# Mutating a Nanobody Against a Pseudomonas DUF469 Family Protein

Target, a DUF469 family protein from Pseudomonas: MLSSQIQELGFELNLGFKEDLSDEAIDAFLDAFLAEAMDANGLDYVGGDDFGLVCLANRGSVSEEQRATVEAWLKGRNELTTIEVSPLLDAWYPEKPINPAS

Starting nanobody, numbered sequentially along the chain: QVQLQESGGGLVQAGGSLRLSCAVSGSDFGSLVLGWYRQAPGKQREFVASIFLSGLSKYRDSVKGRFTISRDNAKNTVYLQMNSLKPEDTAVYYCNAEDLRLMRYGNGEDYWGQGTQVTVSS

Predicted complex (target, then binder):
């Protein structure tokens, strides 16, 4: 209905796990991530074990506060060697965020 | 229907460079996760590189530092710049596209090109 001027923002994650983690340790990390970082914050995650998109569970945009909360949660973990968190992007129209010539 | 068309493959001497292109049609390019895979004769298809909507990229360890994936959303094209090529990089390279939003609902599809041959001679 009304969607052309309202962005639905999310952000992407790219994670690197420590090399010596067992499959069970990675699965346990993912379970904790989905429960504590996603579900507890009203967020949804789509992707693989180490690469995906975070969006709201319902309609709307992820806020900068939510992005910061997820990043802090990830930085507090011991399973990861790399953590890349993208800026917010329009999950629907992810092209350049600014184009004043339009 | 999403269609992927690779180009830029060929024969090159070890130490050389090639740039692969993949033109994407039939979908909203900016919403796709794009990647490159490769398959050498007698081996399973293996991941090479991927690039997400934000430009975050992931690489197979053996190509890190030598290969660069990039995307040009204005041209609906994803690229793989391959430098310092080695004979073990010889393979058919396939472009891949995924829409993660569709995968959330169990209806996701990934799409593949027909491949382009890269041959690295000593």
């Amino acid at each position: 209905m009304l969607s052309s001027q309202i962005q639905e923002l999310g952000f992407e994650l790219n994670l690197g796990f420590k090399e010596d983690l067992s499959d069970e340790a990675i699965d346990a990390f993912l379970d904790a991530f989905l429960a504590e970082a996603m579900d507890a914050n009203g967020l949804d995650y789509v992707g693989g074990d180490d690469f995906g998109l975070v969006c709201l569970a319902n309609r709307g945009s992820v806020s900068e506060e939510q992005r910061a909360t997820v990043e802090a949660w990830l930085k507090g973990r011991n399973e990861l060697t790399t953590i890349e968190v993208s800026p917010l992007l329009d999950a629907w129209y992810p092209e350049k965020p600014i184009n004043p010539a339009s | 229907q999403v269609q992927l068309q690779e180009s830029g493959g060929g024969l090159v001497q070890a130490g050389g460079s090639l740039r692969l292109s993949c033109a994407v049609s039939g979908s909203d390019f900016g919403s796709l996760v794009l990647g490159w895979y490769r398959q050498a004769p007698g081996k399973q298809r293996e991941f090479v590189a991927s690039i997400f909507l934000s430009g975050l990229s992931k690489y197979r360890d053996s190509v890190k530092g030598r290969f660069t994936i990039s995307r040009d959303n204005a041209k609906n094209t994803v690229y793989l710049q391959m430098n310092s090529l080695k004979p073990e990089d010889t393979a058919v390279y396939y472009c891949n596209a995924e829409d993660l939003r569709l995968m959330r609902y169990g209806n996701g599809e990934d799409y593949w090109g027909q491949g382009t041959q890269v041959t690295v001679s000593s």

All structures and changes in binding described here were predicted by computation, and none was confirmed by measurement.

## Round 1: G30K

Following G30K in CDR1, the complex was predicted to be more stable. The glycine had only grazed target P94, and the lysine found no lasting partner, so the contacts did not explain the gain. The mutant replaced the starting design as the baseline.

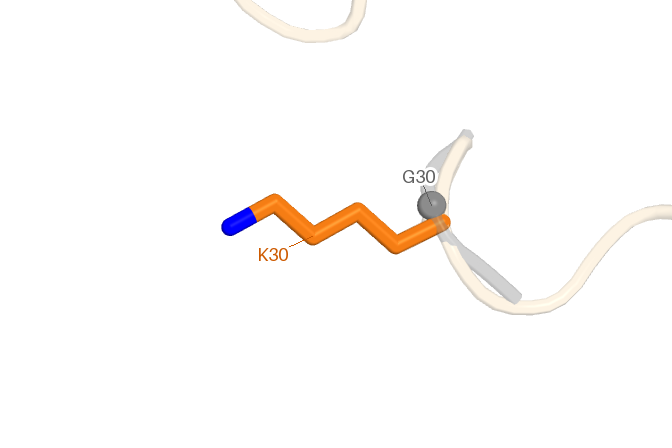
G30K, with the old binder overlaid on the new pose and no target residue near enough to draw; close-ups show old side chains in gray, new ones in orange and target residues in blue. Only one of the repeated predictions is pictured each time, with dashes for its possible hydrogen bonds; the text counts only contacts that most of the models share.

## Round 2: L56H

The binder bearing L56H in CDR2 was predicted to stick far worse than the baseline. Leucine had rested against target E12, L13, E84 and S86, whereas the mutant could not be placed reliably. A polar ring may have fitted poorly on this strand surface. L56 was kept.

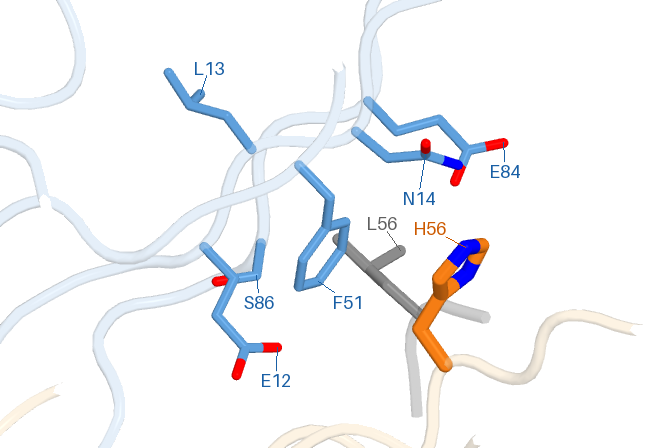
L56H beside target E12, L13, N14, F51, E84 and S86.

## Round 3: F52I and E109Q

When F52I and E109Q were introduced, the modelled complex was much weaker. In CDR2, F52 had lain against target E12 and F51, while E109 in CDR3 had no regular partner. The mutant's position on the target was uncertain. Losing the ring's contacts was the likelier cause, but the mutations were not separated, and both were discarded.

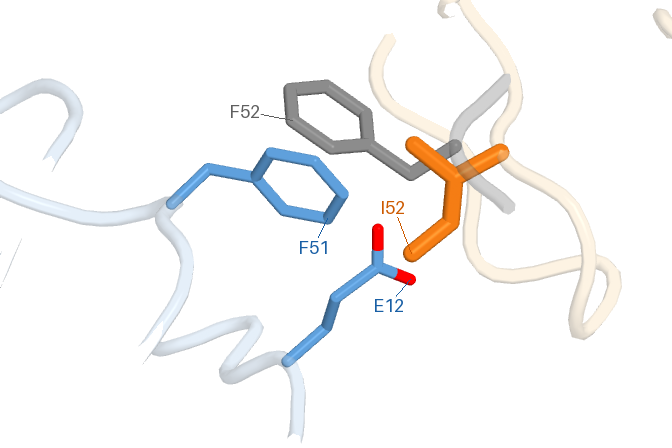
F52I near target E12 and F51, with the variant overlaid on the earlier pose.

## Round 4: F52L and R101I

For predicted binding, F52L with R101I was highly beneficial. L52 preserved the contacts with target E12 and F51 and added G52. In CDR3, position 101 exchanged target W92 for K96 while staying against Y93. The binder shifted, bringing its S31, S50 and R104 against target Y93, F51 and D44, respectively. The two smaller aliphatic side chains may have allowed closer seating, though neither could be credited alone. Both entered the baseline.

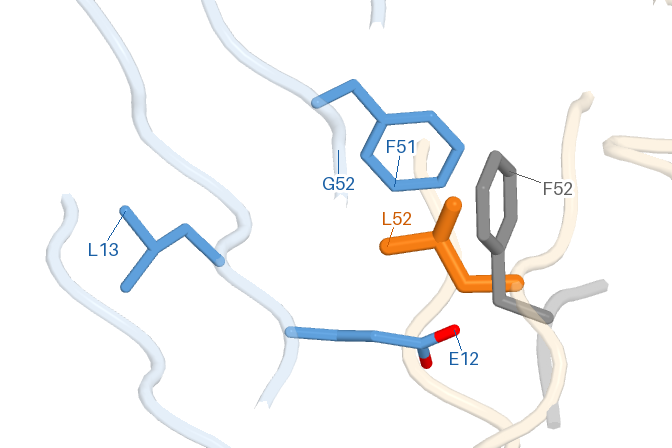
F52L among target E12, L13, F51 and G52.

## Round 5: K30G and L53A

Carrying K30G and L53A, the modelled complex appeared about as stable as the baseline. There, K30 had come to touch target Y93 and hydrogen-bond to the backbone of D90 and W92; glycine merely brushed P94 and E95. In CDR2, A53 retained the backbone hydrogen bond to target E12 and reached P94 as the binder moved. Gains and losses seemed to cancel, and the baseline stood.

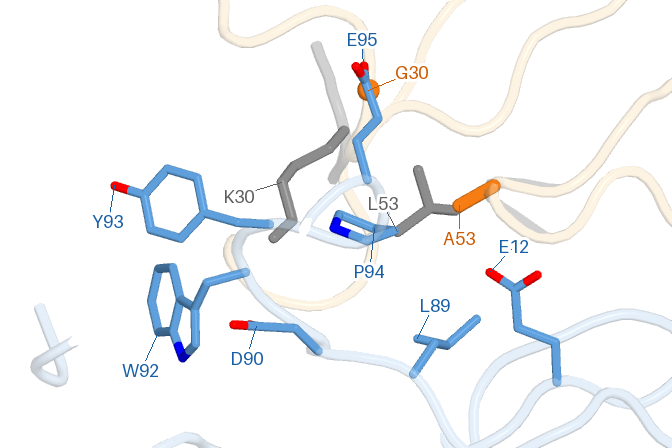
L53A and K30G with target E12 and the stretch from L89 to E95.

## Round 6: K30G

Against the target, K30G alone made for a much worse predicted binder. The lysine's bonds to the target backbone and its contact with Y93 vanished, and binder L100 and R104 also lost contacts. Comparison with round 5 suggested that L53A had compensated for the missing lysine. K30 stayed.

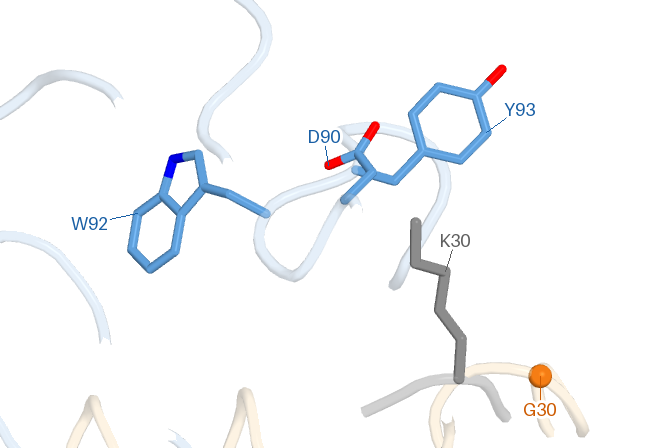
K30G beside target D90, W92 and Y93.

## Round 7: L52F and I101Y

Following L52F and I101Y, the complex was predicted to be far less stable. The restored phenylalanine traded target G52 for N14, and the tyrosine traded target K96 for L53 and A91. Binder S50 left target F51, and binder L56 left target L13 and N14. The added bulk may have unseated CDR2, although the blame could not be divided. Neither mutation was retained.

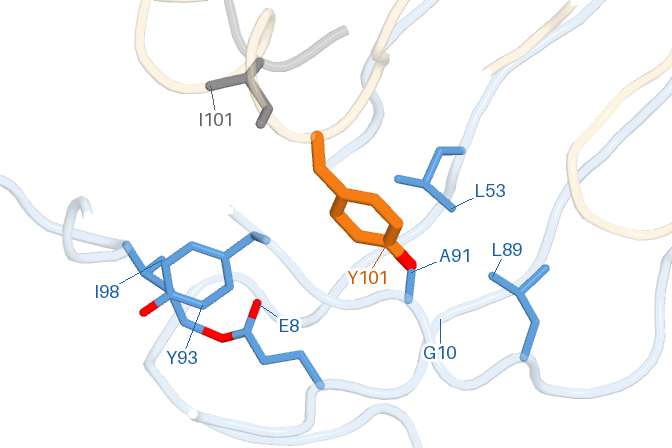
I101Y among target E8, G10, L53, L89, A91, Y93 and I98.

## Round 8: L53M and L56Q

The binder bearing L53M and L56Q was expected to stick much less well than the baseline. Methionine kept the backbone bond to target E12 and added contacts with E12, L53 and L89. Glutamine held target N14 and E84 but gave up the leucine's contacts with E12, L13 and S86, and the pose moved. As in round 2, a polar residue at 56 was a plausible culprit. The pair was dropped.

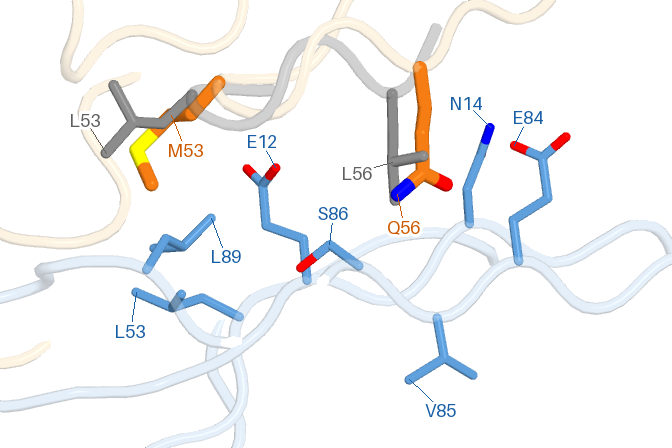
L56Q and L53M with target E12, N14, L53, E84, V85, S86 and L89.

## Round 9: S31R

When S31R was introduced into CDR1, the computed complex was weaker. Arginine touched target Y93, just as serine had, but the binder shifted and CDR3 lost its hold on target K96, P97 and I98. In this setting, the long side chain apparently disturbed the fit without finding a new partner. The baseline was unchanged.

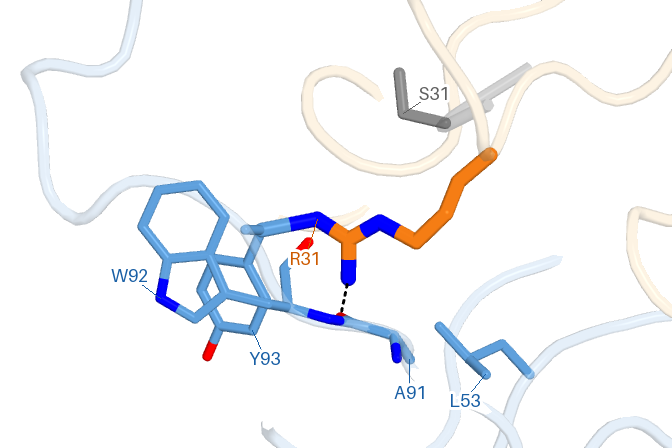
S31R near target L53, A91, W92 and Y93.

## Round 10: K30S and L53N

As far as predicted binding went, K30S with L53N was detrimental. Serine hydrogen-bonded to target Y93 but did not replace the lysine's bonds to the D90 and W92 backbone, probably for lack of reach. N53 kept the bond to target E12, which needed only main-chain atoms. Binder R104 and Y105 also lost contacts, and both mutations were set aside.

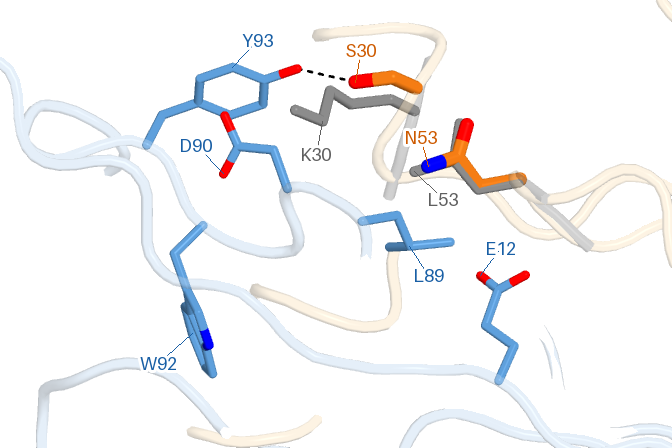
L53N and K30S with target E12, L89, D90, W92 and Y93.

## Round 11: L100F

Carrying L100F in CDR3, the modelled complex appeared far less stable than the baseline. Leucine had lain against target V46 and L53; the ring left V46 and spread onto F51 and G52. Binder S50 and K58 both lost target F51, and K58 lost its hydrogen bond to target N14. The ring seemed to intrude on a surface that CDR2 already used, so L100 remained.

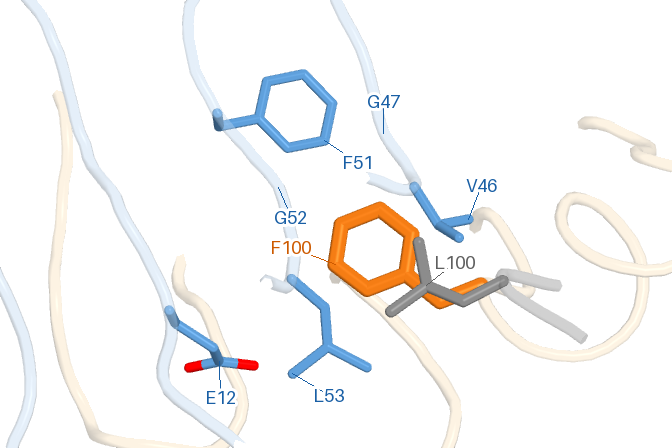
L100F among target E12, V46, G47, F51, G52 and L53.

## Round 12: L52Y

L52Y made for a far poorer binder in the prediction. Of the leucine's partners, target E12, F51 and G52, tyrosine kept only F51. The pose changed, separating binder S31, S50 and L56 from target Y93, F51 and L13, respectively. The hydroxyl-bearing ring was probably too large for this site, and it was not adopted.

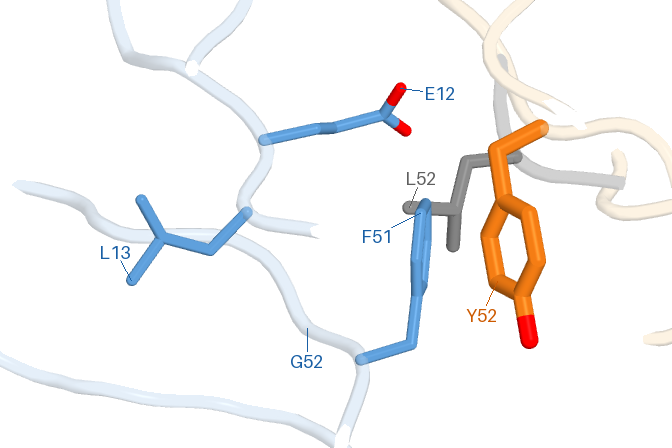
L52Y beside target E12, L13, F51 and G52.

## Round 13: R104Q and Y105S

Following R104Q and Y105S in CDR3, predicted stability fell sharply. R104 had formed a salt bridge with target D44 and hydrogen bonds to the backbone of L56, A57 and I98. Neutral glutamine only touched target V46 and bonded to the G47 backbone. Y105 had met target K96 and bonded to the P97 backbone, whereas serine just skimmed P100. Lost charge and lost reach could both have mattered, and the original residues stayed.

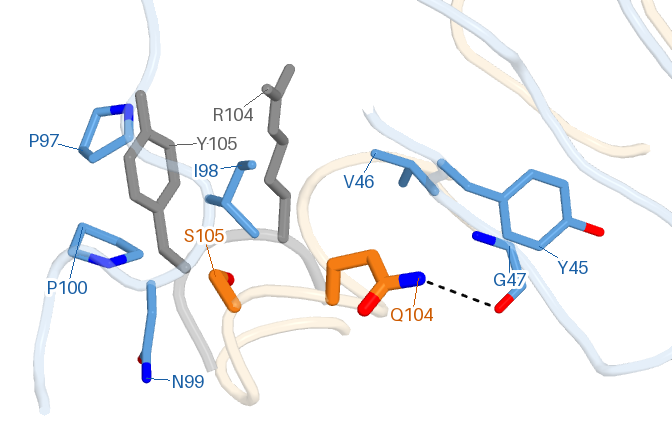
R104Q and Y105S with target Y45, V46, G47 and P97 to P100.

## Round 14: K30S and S31G

The binder bearing K30S and S31G was predicted to hold the target far worse than the baseline. Neither new residue made a persistent contact, so the pair's links to target D90, W92 and Y93 disappeared. Binder I101 also moved from target Y93 and K96 to W92. Shortening both side chains apparently released this part of CDR1, and neither mutation was kept.

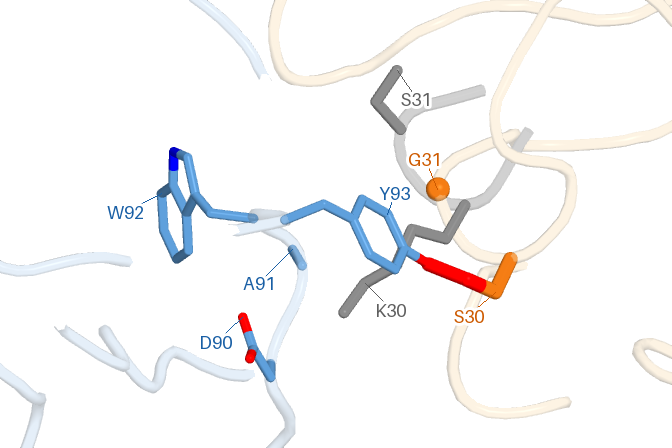
K30S and S31G near target D90, A91, W92 and Y93.

## Round 15: S31G

When S31G was introduced alone, the modelled complex was again much weaker. Position 31 lost target Y93, and CDR3 lost contacts with target L53, P97 and I98. Even the small serine side chain therefore seemed to support the interface, and glycine may also have loosened the loop. S31 was retained.

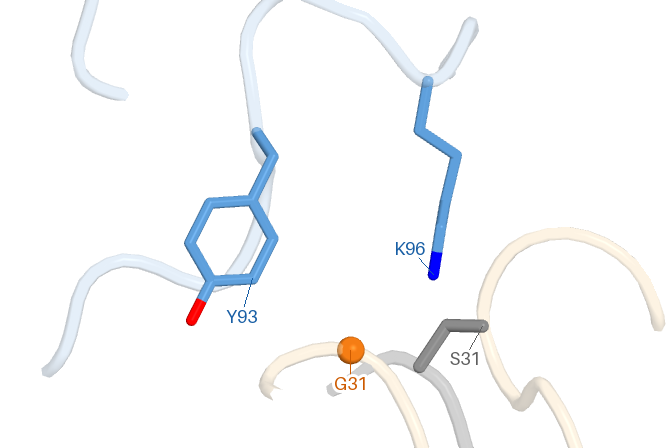
S31G beside target Y93 and K96.

## Round 16: L52I

For predicted binding, L52I was strongly detrimental. Isoleucine kept target E12 but lost F51 and G52, and binder S50 and K58 also came away from target F51. Because the two residues are isomers, shape was the likely cause: isoleucine branches closer to the backbone. This agreed with round 3, and L52 stayed.

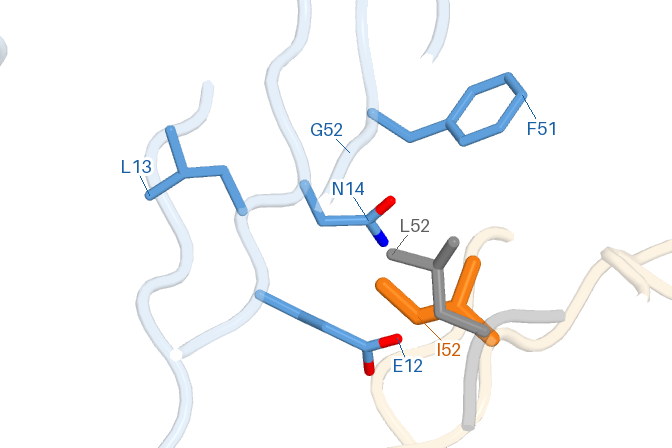
L52I among target E12, L13, N14, F51 and G52.

## Round 17: S31R and L53A

Carrying S31R and L53A, the modelled complex appeared more stable than the baseline. Position 31 left target Y93, with arginine hydrogen-bonding to the W92 backbone and lying against W92 and P94. A53 kept its bond to target E12 and also met P94. The binder shifted, placing its K30 against target E95 and drawing its I101 away from target Y93 and K96.

S31R alone had lowered predicted binding in round 9, so the small alanine probably permitted a pose in which the arginine was useful. Both mutations joined the baseline.

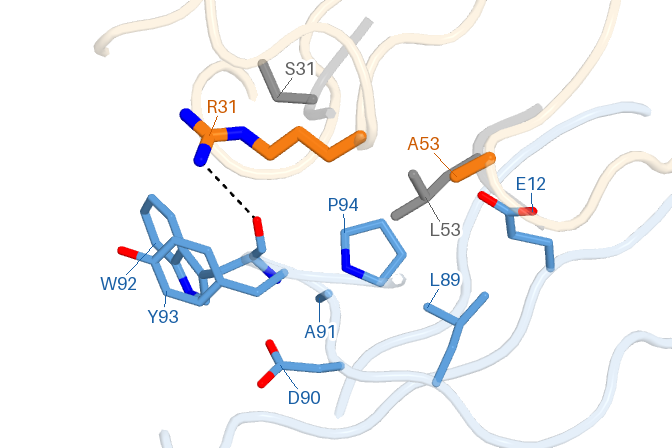
L53A and S31R with target E12 and the stretch from L89 to P94.

## Round 18: L52F and S57G

Against the target, L52F with S57G made for a much worse predicted binder. Phenylalanine kept target F51 but exchanged E12 for N14, while binder S50 and K58 lost target F51. G57 preserved the backbone hydrogen bond to target N14. The contacts pointed toward the ring, although glycine's flexibility could have contributed. The baseline stood.

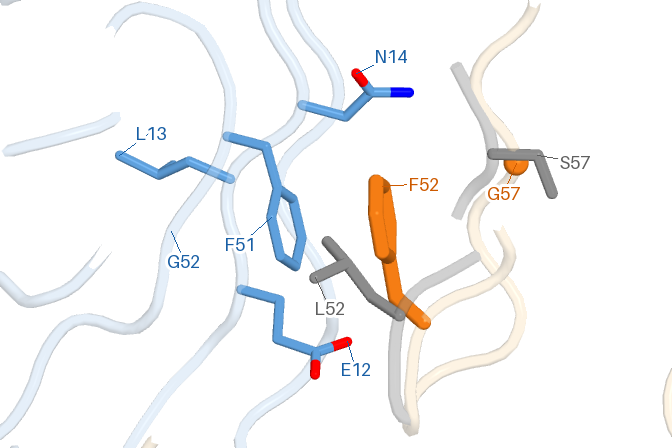
L52F and S57G near target E12, L13, N14, F51 and G52.

## Round 19: S50V and L56T

Following S50V and L56T in CDR2, the complex was predicted to be far less stable. S50 had touched target F51, and L56 had spanned target E12, N14, E84 and S86. The mutant had no dependable placement, leaving the cause uncertain. Valine may have crowded target F51, or threonine may have been too short and polar. Both were discarded.

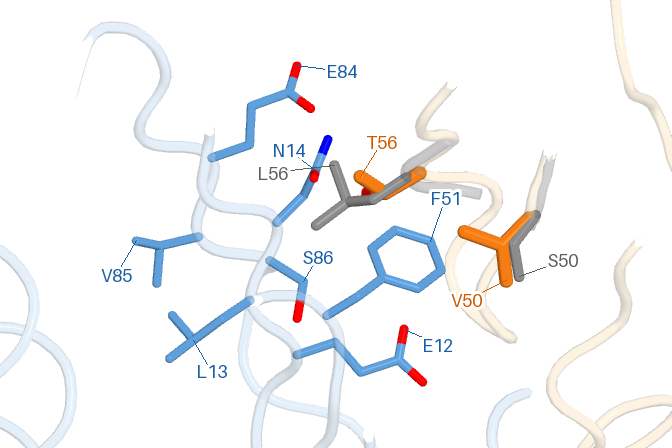
L56T and S50V with target E12, L13, N14, F51 and E84 to S86, the variant overlaid on the earlier pose.

## The final design

The best design came from round 17 and carried G30K, S31R, F52L, L53A and R101I. It was predicted to bind far better than the starting nanobody, and its interface was modelled with confidence.

Final sequence: QVQLQESGGGLVQAGGSLRLSCAVSGSDFKRLVLGWYRQAPGKQREFVASILASGLSKYRDSVKGRFTISRDNAKNTVYLQMNSLKPEDTAVYYCNAEDLILMRYGNGEDYWGQGTQVTVSS

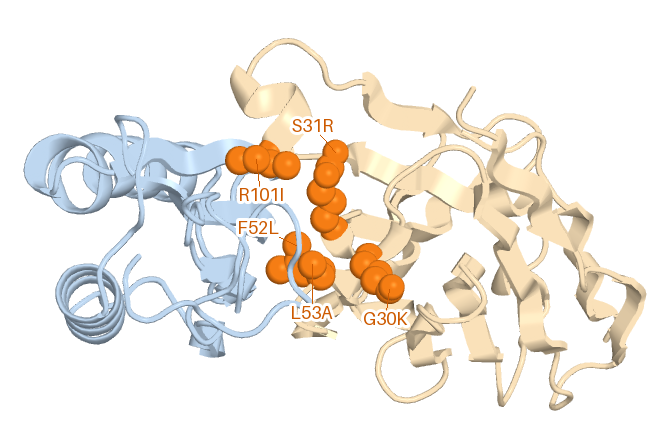
The whole final complex, with the target in pale blue, the binder in pale orange and side chains that differ from the start as orange spheres.

## What the predictions favored

On the target's strands, the predictions favored a closely fitted CDR2. Binder positions 53, 54 and 57 made backbone hydrogen bonds to target E12 and N14, while K58 bonded to target N14 and formed a salt bridge with D50. Leucine was preferred at 52, against target E12 and F51, and at 56, across target E12, N14, E84 and S86.

Along the target loop from W92 to E95, the favored arrangement was long, basic side chains at binder positions 30 and 31, together with alanine at 53. R31 helped only in that alanine's company.

In CDR3, the predictions favored aliphatic residues at 100 and 101, with L100 against target V46, G47, G52 and L53, and I101 against target A91 and W92. They also favored keeping R104, finally salt-bridged to target E8 and D44, and Y105, which met target E8, R59 and W92. These two were tested only together.

The choices to avoid, according to the predictions, were aromatic residues at 52 or 100, isoleucine at 52, polar residues at 56, glycine at 31, and a short residue at 30 while 53 remained leucine. Several of the largest predicted losses coincided with binder S50 or K58 leaving target F51, so a new contact seemed worthwhile only if CDR2 stayed seated.